# Designing an antibody against a nucleoid-associated protein

Our target is a nucleoid-associated protein from Micromonosporaceae.

Target sequence: MSEPQQPTVEDLVAAGKAFEQQMRTAQAQLGNALVTGRSADGTVVVLASGLGQVKAVQVNPVVFDNRDAAALQDAIMQSIRAAGANAAALAREKMGPIEINLH

Starting antibody Fv, numbered sequentially along each chain: VH: QVQLKQSGAELMKPGASVKISCKATGYIFTAYDMEWVKQRPGHGLEWIGEIELGQGQTNYNEKFKGKATLTADTSSNTAYMQLSSLTSEDSAVYYCARLYITLWGGIIDFLFEFWGQGTSVTVSS VL: DIQLTQSPASLSASVGETVTITCRASGNIYGYIAWYQQKQGKSPQLLVYNAKNLADGVPSRFSGSGSGTQYSLKINSLQPEDFGNYYCQHYNLQEYTFGGGTKLELK

Computed backbone of the complex, before any changes:
């Protein structure tokens, strides 16, 4: 008579609802968190949310001295990729493996 | 409450190395960069470098390359700065500060809003 | 590289006076400047960012202004707690640069 009781259907439904609430809370926290991504030369910074929403891009004005559009384009791409990687890393800490895309 | 607690004062001999710790509480450690600042009497504040705590990347003031090494332990939420080959010029108070990033009117602001209490390093002759 | 020149290096004033500390940049910094206060034996504290925005909890007697290469911190009606050191700071997305500091002393 000492066997543990199996979880009821009600127990499983309650566990599922608790998990859903935890995921919604984590997504809200990620949406309010900020991450940055920098180019390798440090001339461009992208600011994004933890969910990957781009909030701002900032450029060191020194880039305009050289008038090198290709270098600026490379720096922008590097900073976007870095912001995406940092958003993904934060999301893994909060929610496990998920795909984060800038938008 | 964001809090940065640094290790205690150090009395060192020339040529030695010292490692200063900065333990963070009250926030997600890996979500912010950590900044390091030197202050000698009469020389004001000098930025040493920063460490991005998510990926561990560092960026140094050229003046401090080869002198300072920035690391972190994300399991203990602690940032470290090691100073090598100490001389009397390294006698100073050293601060850690959390980089706070905010957005105002489309402009990203990079602010040292929370500072540790400072760690005094004295290098005897 | 941007260099910051603070003036004056030291300043004596009485309680109730108004003082102005200046920070000159070697090139245009587009308002990307912050001001820090450091009282004796304490860590620095942020006062002003983005040239003119007061940090949380900073009294309205502090104000920042300027553009281009010339920036100022003004302290109206000095209080006893305002004496200490003041530093301007610029960030160019690669490195942080501090001015040389201004020591504000009671006359």
């Amino acid at each position: 008579m000492s066997e543990p009781q199996q979880p009821t259907v009600e127990d499983l439904v309650a566990a599922g609802k608790a998990f859903e609430q935890q995921m919604r809370t984590a997504q809200a926290q990620l949406g309010n968190a900020l991450v940055t991504g920098r180019s390798a030369d440090g001339t461009v910074v992208v600011l994004a949310s933890g969910l990957g929403q781009v909030k701002a891009v900032q450029v060191n004005p020194v880039v305009f001295d050289n008038r090198d559009a290709a270098a600026l384009q490379d720096a922008i791409m590097q900073s976007i990729r870095a912001a995406g990687a940092n958003a993904a890393a934060l999301a893994r800490e909060k929610m496990g493996p998920i795909e984060i895309n800038l938008h | 409450q964001v809090q940065l607690k640094q290790s205690g004062a150090e009395l060192m001999k020339p040529g030695a190395s010292v490692k200063i710790s900065c333990k963070a509480t009250g926030y997600i450690f890996t979500a912010y960069d950590m900044e390091w600042v030197k202050q000698r009497p009469g020389h004001g504040l000098e930025w040493i470098g920063e460490i991005e705590l998510g990926q561990g990347q560092t960026n140094y003031n050229e003046k401090f390359k080869g002198k300072a090494t920035l690391t972190a332990d994300t399991s203990s939420n602690t940032a470290y700065m090691q100073l090598s080959s100490l001389t009397s010029e390294d006698s100073a108070v050293y601060y850690c500060a959390r980089l706070y990033i905010t957005l105002w009117g489309g402009i990203i602001d990079f602010l040292f809003e929370f500072w540790g209490q400072g760690t005094s390093v004295t290098v005897s002759s | 590289d941007i260099q910051l020149t603070q003036s004056p290096a030291s300043l004596s004033a009485s309680v109730g006076e108004t003082v102005t500390i200046t920070c000159r940049a070697s090139g245009n910094i587009y308002g990307y400047i912050a001001w820090y206060q450091q009282k004796q034996g304490k860590s620095p504290q942020l006062l002003v960012y983005n040239a003119k925005n007061l940090a949380d909890g900073v009294p309205s007697r502090f104000s920042g202004s300027g553009s281009g290469t010339q920036y100022s911190l003004k302290i109206n009606s000095l209080q006893p707690e305002d004496f200490g050191n003041y530093y301007c700071q610029h960030y160019n997305l690669q490195e942080y640069t501090f001015g040389g500091g201004t020591k504000l002393e009671l006359k």

Every structure and outcome here comes from computer prediction, and nothing has been measured in a lab.

## The CDR3 loops and the target's strands

We'll mark the antibody's heavy and light chains with H: and L:, leave target residues unprefixed, and call the best design so far the reference.

We begin with L:leucine 93 to isoleucine. The leucine rests against Val45, Gln58, Val59 and Asn60, and its backbone hydrogen-bonds to Arg38. This variant ranks worse, and the antibody can no longer be placed with confidence. Isoleucine branches closer to the backbone, which may fit this spot poorly.

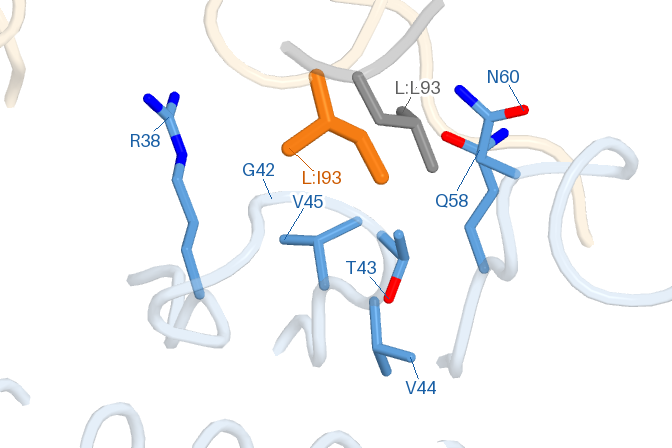
L:leucine 93 to isoleucine near Arg38, Val45, Gln58 and Asn60, with the old side chain gray, the new one orange and target residues blue. The close-ups each come from a single predicted structure, whose polar contacts are dashed; only those that persist from model to model count as bonds in the text.

Now take H:leucine 103 to tyrosine with H:isoleucine 108 to tryptophan. Both original residues lie on Leu47 and Ala56; the leucine also reaches Lys55, while the isoleucine contacts Gln58 and bonds to it through the backbone. The modelled interaction gets far weaker, leaving no reliable binding geometry. The rings may be too bulky here, though we can't blame either individually.

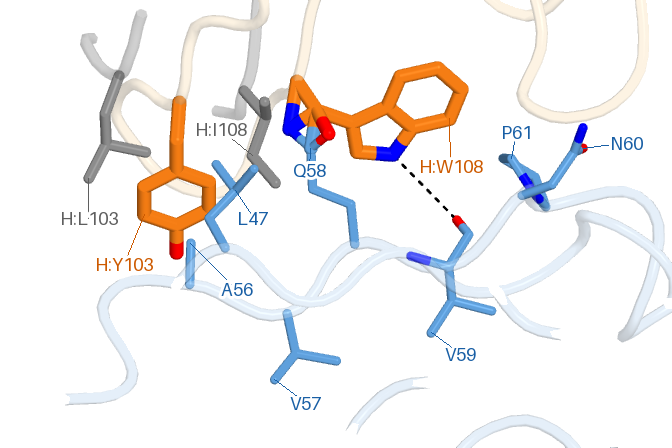
H:leucine 103 to tyrosine and H:isoleucine 108 to tryptophan, near Leu47, Ala56 and Gln58.

In the same loop, we change H:isoleucine 101 to leucine, at a position that sits against Thr36. This is expected to hurt. Again the antibody's placement is uncertain, so no contacts explain the result, but shape presumably matters, since the two side chains are equally large.

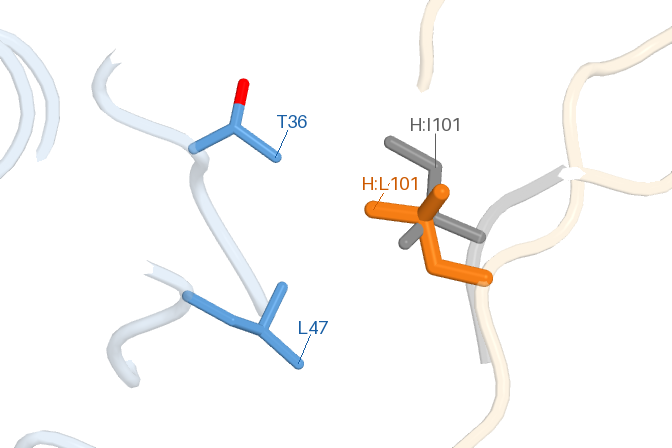
H:isoleucine 101 to leucine, with Thr36 and Leu47.

## Around Gln58, Asn60 and Arg38

Still working from the starting design, we try L:tyrosine 32 to threonine. The tyrosine only grazes Gln58. The ranking hardly moves, and we keep the reference. Threonine makes no lasting contact; elsewhere H:Ile28 meets Lys94, and L:Gln94 loses its bond to the Asp41 backbone. The ring apparently contributes little.

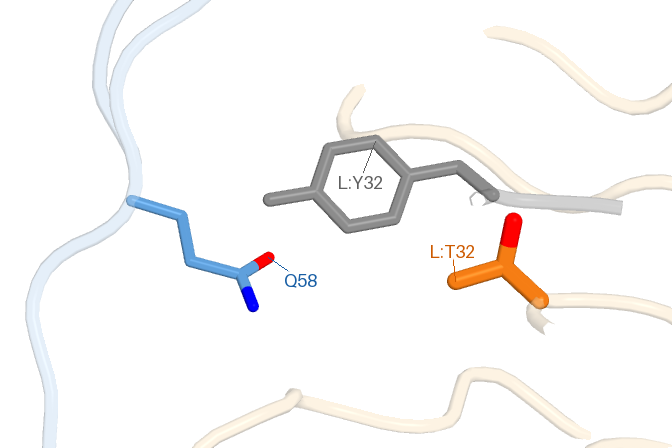
L:tyrosine 32 to threonine, beside Gln58.

Next come H:glutamate 52 to aspartate and L:asparagine 92 to aspartate. The glutamate hydrogen-bonds to Asn86, and the asparagine's backbone to Asn60. The pair is computed to be unfavorable. Both aspartates still bond to those partners. L:Gln94 lets go of Asp41, but that just happened without penalty, so the contacts leave this unexplained.

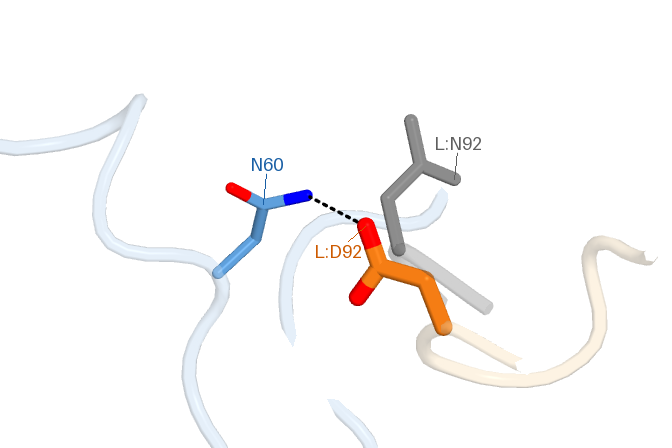
L:asparagine 92 to aspartate, beside Asn60.

What about L:tyrosine 32 to arginine, at that glancing contact with Gln58? The modelled interaction gets stronger, and this becomes our reference. Arginine lies against Gln58, probably helped by its long, flexible side chain. H:Ile28 also meets Lys94, but it did so with threonine too, making Gln58 the likelier explanation.

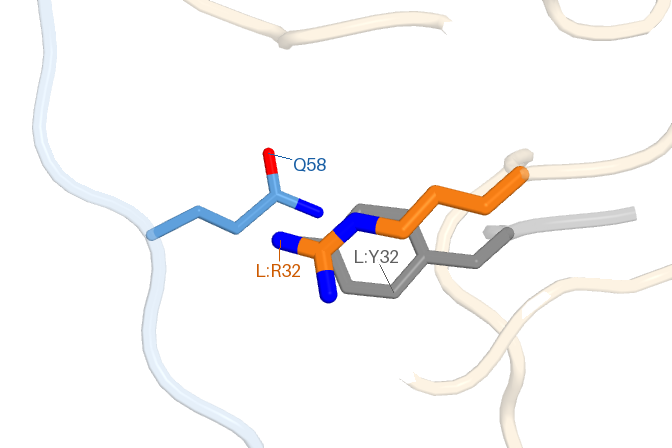
L:tyrosine 32 to arginine, beside Gln58.

With the arginine in place, we combine H:tyrosine 32 to histidine and H:aspartate 33 to tryptophan. The tyrosine has no stable contact, and the aspartate just brushes Arg38. The variant ranks worse. Histidine stays off the target, while tryptophan lies against Arg38 and H:Glu50 forms a salt bridge to it. However, the bonds from L:Leu93 to Arg38 and L:Gln94 to Asn60 disappear, as does the H:Ile28 contact with Lys94, and these losses may outweigh the gains.

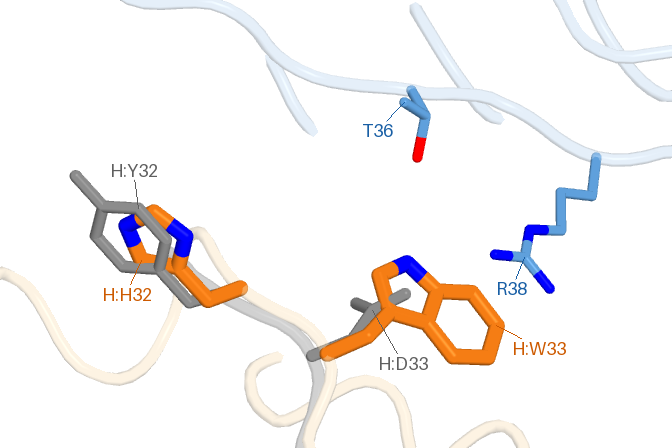
H:tyrosine 32 to histidine and H:aspartate 33 to tryptophan, near Thr36 and Arg38.

Consider L:glutamine 94 to glycine. The glutamine sits against Gly42 and hydrogen-bonds to Asn60 and the Asp41 backbone. The mutation is expected to hurt. Glycine merely skims Arg38, and although the H:Glu50 salt bridge appears, L:Tyr91 loses its bond to Arg38, and H:Ile108 and L:Arg32 stop resting on Gln58. The glutamine's polar reach into the target's loops seems to steady its neighbors too.

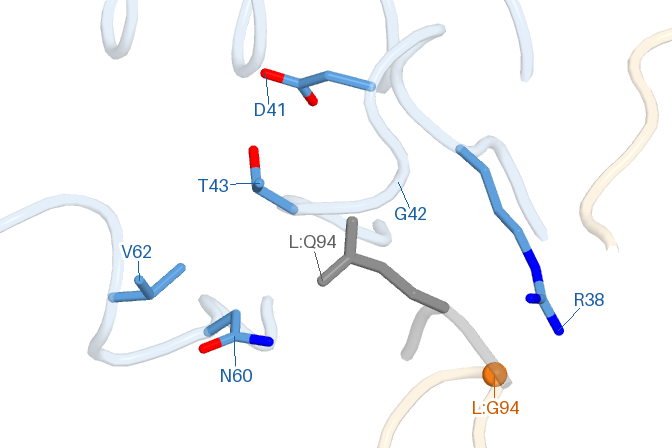
L:glutamine 94 to glycine, with Arg38, Asp41, Gly42 and Asn60.

Back at the Thr36 contact, we change H:isoleucine 101 to proline. The modelled interaction weakens. Proline touches both Thr36 and Leu47, and H:Phe110 reaches Thr36, but L:Arg32 leaves Gln58 and the backbone bonds from L:Asn92 to Asn60 and L:Leu93 to Arg38 break. In this setting, the local gain seems to come at the light chain's expense.

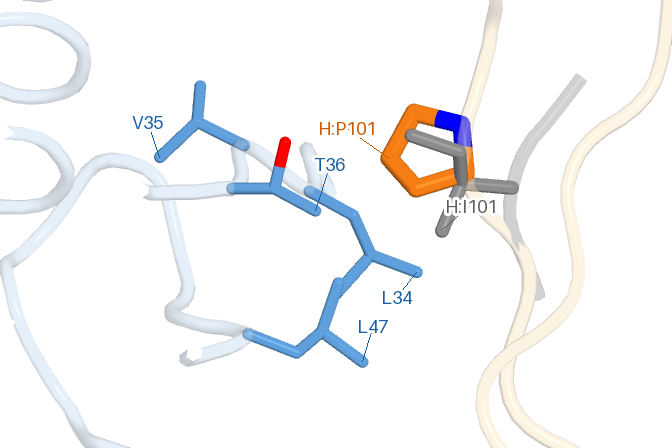
H:isoleucine 101 to proline, with Leu34, Thr36 and Leu47.

## The heavy chain, from helix to strands

We now pair H:glycine 54 to proline with H:phenylalanine 110 to leucine. The glycine is marginally in contact with Asn86 on the target's helix, and the phenylalanine rests on Val45. Together they are computed to be unfavorable. Proline meets Ala89, while leucine only brushes Thr36 and Arg38. H:Glu52 gains a salt bridge to Arg38 and H:Ile101 reaches Leu47, but the bonds from H:Thr30 to Glu93, L:Leu93 to Arg38 and L:Gln94 to Asn60 go, plausibly costing more.

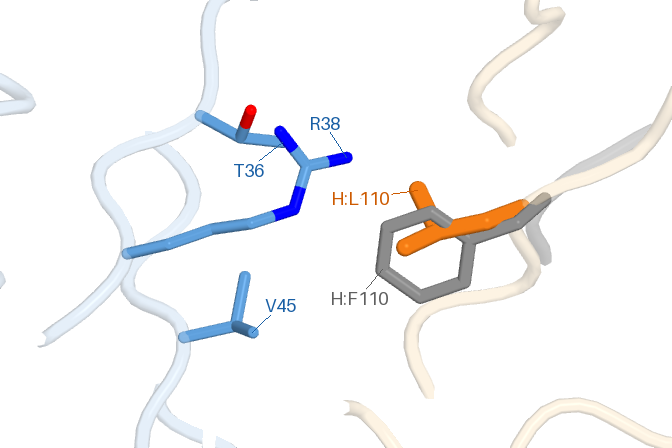
H:phenylalanine 110 to leucine, with Thr36, Arg38 and Val45.

Along that helix we make three mutations: H:alanine 31 to glutamine, H:glutamate 52 to aspartate and H:glycine 54 to histidine. The alanine grazes Leu90, the glutamate bonds to Asn86, and the glycine grazes Asn86. This variant ranks better and takes over as the reference. Yet glutamine only skims Leu90 and Lys94, histidine skims Ala89 and Glu93, and aspartate holds no steady contact. H:Ile28 and H:Thr30 even lose their hold on the helix. The contacts don't explain the gain, and we can't assign it to one mutation.

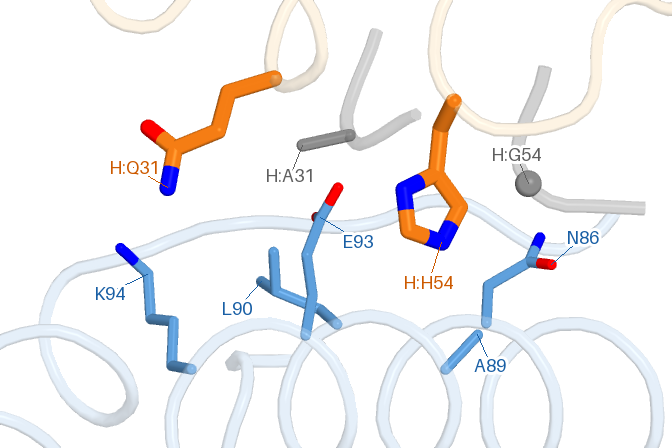
H:alanine 31 to glutamine and H:glycine 54 to histidine, near Asn86, Ala89, Leu90, Glu93 and Lys94.

On this background we combine H:isoleucine 101 to proline and H:phenylalanine 110 to leucine. The isoleucine still rests on Thr36, while the phenylalanine now only brushes Arg38, Val45 and Gln58. The combination is expected to help, and we carry it forward. Proline spans Leu34, Thr36 and Leu47, and leucine lightly touches Thr36 and Arg38. The antibody shifts, settling H:Ile28 against Leu90, Glu93 and Lys94 while loosening contacts at Gln58 and Pro61. Notice that each mutation appeared earlier in a variant that ranked worse. Their value probably depends on each other, on the new background, or both.

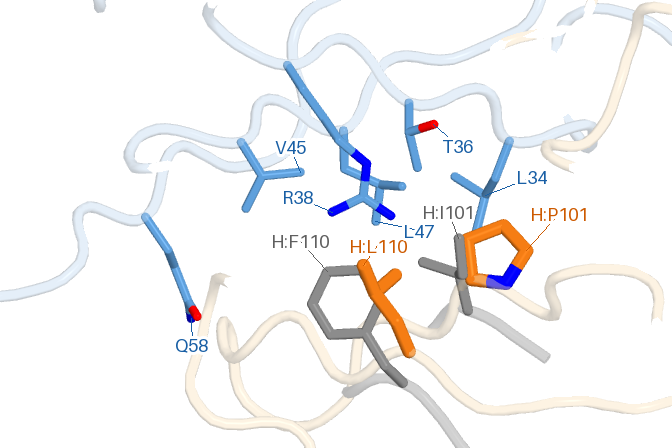
H:isoleucine 101 to proline and H:phenylalanine 110 to leucine, with Leu34, Thr36, Arg38 and Leu47.

## CDR-L3 and the tip of CDR-H3

Here is L:leucine 93 to tyrosine, where the leucine now contacts Gln58 and Asn60. The modelled interaction strengthens, giving us a new reference. Tyrosine covers Gln58, Val59, Asn60 and Pro61. L:Tyr91 takes up packing and hydrogen bonding at Gln58 as H:Ile108 and L:Arg32 give up contacts there, and L:Gln94 bonds to the Gly42 backbone. A flat ring likely suits this stretch, and like leucine it avoids isoleucine's early branch.

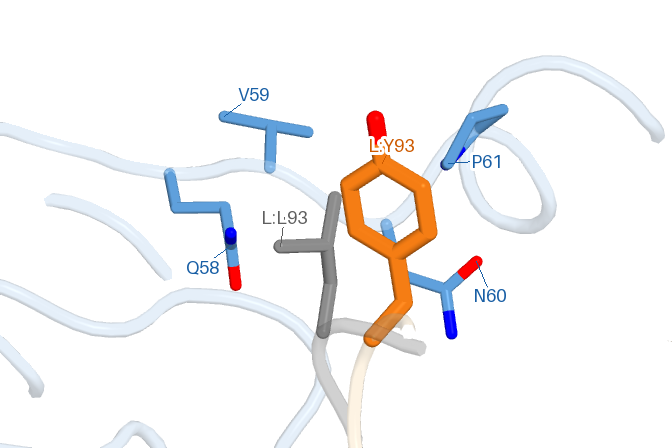
L:leucine 93 to tyrosine, with Gln58, Val59, Asn60 and Pro61.

Suppose we change L:tyrosine 93 to leucine together with L:glutamine 94 to glycine. The tyrosine covers Gln58 through Pro61; the glutamine rests on Gly42 and Thr43 and bonds to Asn60 and the backbones of Asp41 and Gly42. The result ranks worse. Leucine reaches Val45 and makes a backbone bond to Asn60 but misses Pro61, glycine scarcely meets Gly42, and L:Tyr91 leaves Gln58. Given the earlier single mutations, both probably contribute.

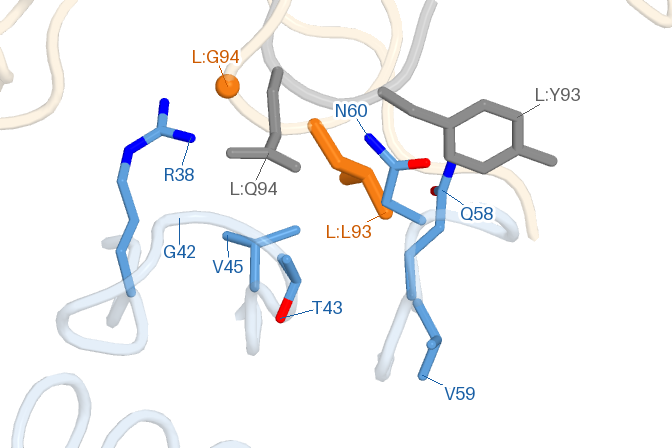
L:tyrosine 93 to leucine and L:glutamine 94 to glycine, near Gly42, Thr43, Val45, Gln58 and Asn60.

Over in CDR-H3, we try H:glycine 106 to methionine, at a faint contact with Ala56. This is computed to be strongly unfavorable. Methionine touches Ala56 no more firmly, and on the helix H:Ile28 and H:Gln31 slide from Leu90 toward Ala89 and Asn86, respectively. Perhaps the loop needs glycine's backbone freedom, though the local contacts can't tell us.

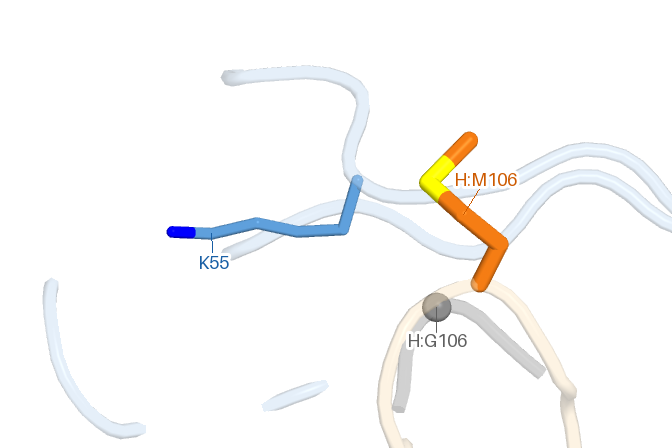
H:glycine 106 to methionine, near Lys55.

## Arg38 and its surroundings

This variant combines H:aspartate 33 to tryptophan, H:leucine 99 to glutamate and L:glutamine 94 to glycine. The aspartate now bonds to Thr36 and forms a salt bridge with Arg38, the leucine grazes both, and the glutamine holds Asp41 through Thr43 and Asn60. The modelled interaction gets weaker. Tryptophan keeps a Thr36 bond and lies against Arg38, glutamate supplies a salt bridge to Arg38, and H:Gln55 gains bonds to Ala82 and Asn86. Glycine loses steady contact, making it a likely culprit, since it also ranked worse alone.

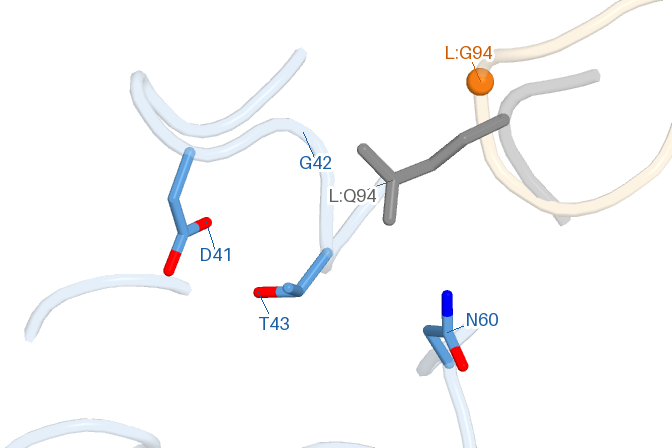
L:glutamine 94 to glycine, with Asp41, Gly42, Thr43 and Asn60.

Now H:aspartate 33 to tryptophan comes with L:asparagine 92 to glycine and L:tyrosine 93 to leucine. The aspartate holds Thr36 and Arg38, the asparagine has no lasting contact, and the tyrosine spans Gln58 through Pro61. This set is expected to hurt. Tryptophan again engages Thr36 and Arg38, and glycine stays clear of the target. Leucine reaches Val45 but misses Pro61, while L:Tyr91 leaves Gln58 and L:Gln94 loses its Gly42 bond. Removing the tyrosine plausibly explains part of the drop.

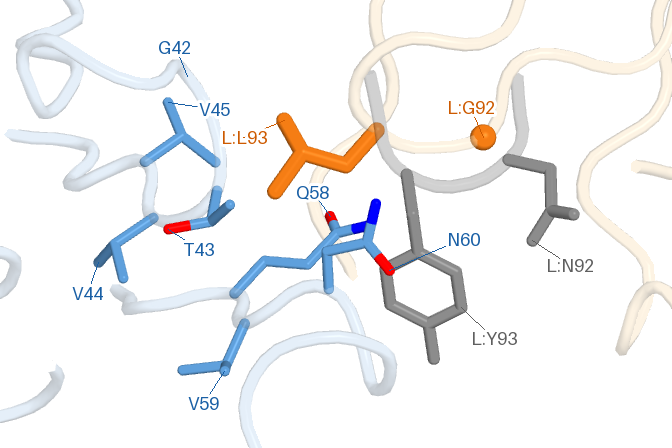
L:asparagine 92 to glycine and L:tyrosine 93 to leucine, near Gly42, Val45, Gln58 and Asn60.

We also pair H:aspartate 33 to tryptophan with H:glutamate 113 to aspartate. The original aspartate engages Thr36 and Arg38, and the glutamate has no stable contact. The modelled interaction is essentially unchanged, so the reference stays. Tryptophan bonds to the Thr36 backbone and rests on Arg38, while the new aspartate remains off the target. H:Gln55 again bonds to the helix, and H:Leu103 trades Leu47 for Ala56. Packing may compensate for the lost salt bridge, suggesting that the tryptophan's companions mattered more in the earlier drops.

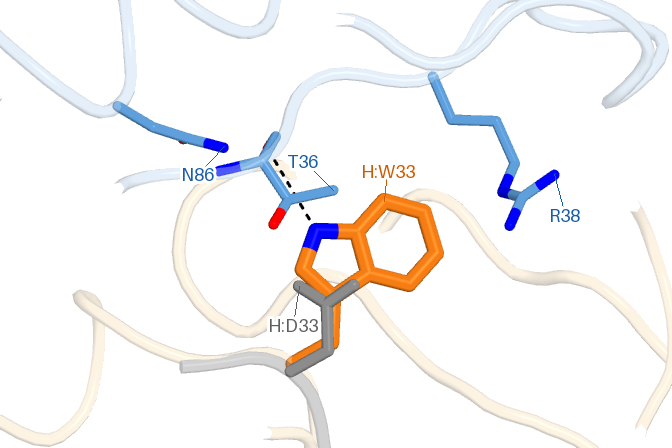
H:aspartate 33 to tryptophan, with Thr36, Arg38 and Asn86.

## What this target wants

Our best design is the variant that introduced L:Tyr93. It also carries L:Arg32, H:Gln31, H:Asp52, H:His54, H:Pro101 and H:Leu110. It ranks far better than the start, with a confidently predicted interface.

Final sequence: VH: QVQLKQSGAELMKPGASVKISCKATGYIFTQYDMEWVKQRPGHGLEWIGEIDLHQGQTNYNEKFKGKATLTADTSSNTAYMQLSSLTSEDSAVYYCARLYPTLWGGIIDLLFEFWGQGTSVTVSS VL: DIQLTQSPASLSASVGETVTITCRASGNIYGRIAWYQQKQGKSPQLLVYNAKNLADGVPSRFSGSGSGTQYSLKINSLQPEDFGNYYCQHYNYQEYTFGGGTKLELK

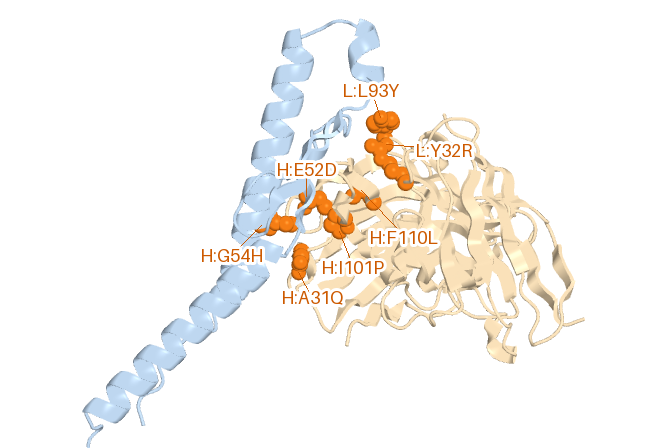
The whole final complex, with the target pale blue, the antibody pale orange and side chains that differ from the start as orange spheres.

On the target's strands, the predictions favor nonaromatic, hydrophobic side chains around Leu47: H:Pro101, H:Leu103 and H:Ile108, with the proline favored only alongside other mutations. They favor tyrosine at L:93 across Gln58 through Pro61, with L:Tyr91 on Gln58, and the polar reach of L:Gln94 toward Asp41, Gly42 and Asn60. L:Arg32 helps when introduced, although its Gln58 contact doesn't persist.

Arg38 pairs with the acidic H:Asp33 and H:Glu50, though tryptophan appears tolerable at H:33. Along the helix, the favored design sets hydrophobic H:Ile28 against Leu90, Glu93 and Lys94, with H:Gln31 on Leu90, H:His54 over Ala85, Asn86 and Ala89, and H:Asp52 bonding to Asn86.

The predictions argue against large rings at H:103 and H:108 together, methionine in place of H:Gly106, and glycine at L:94. In the starting design, they also disfavor isoleucine at L:93 and leucine at H:101, so even a swap between isomers deserves checking against this surface.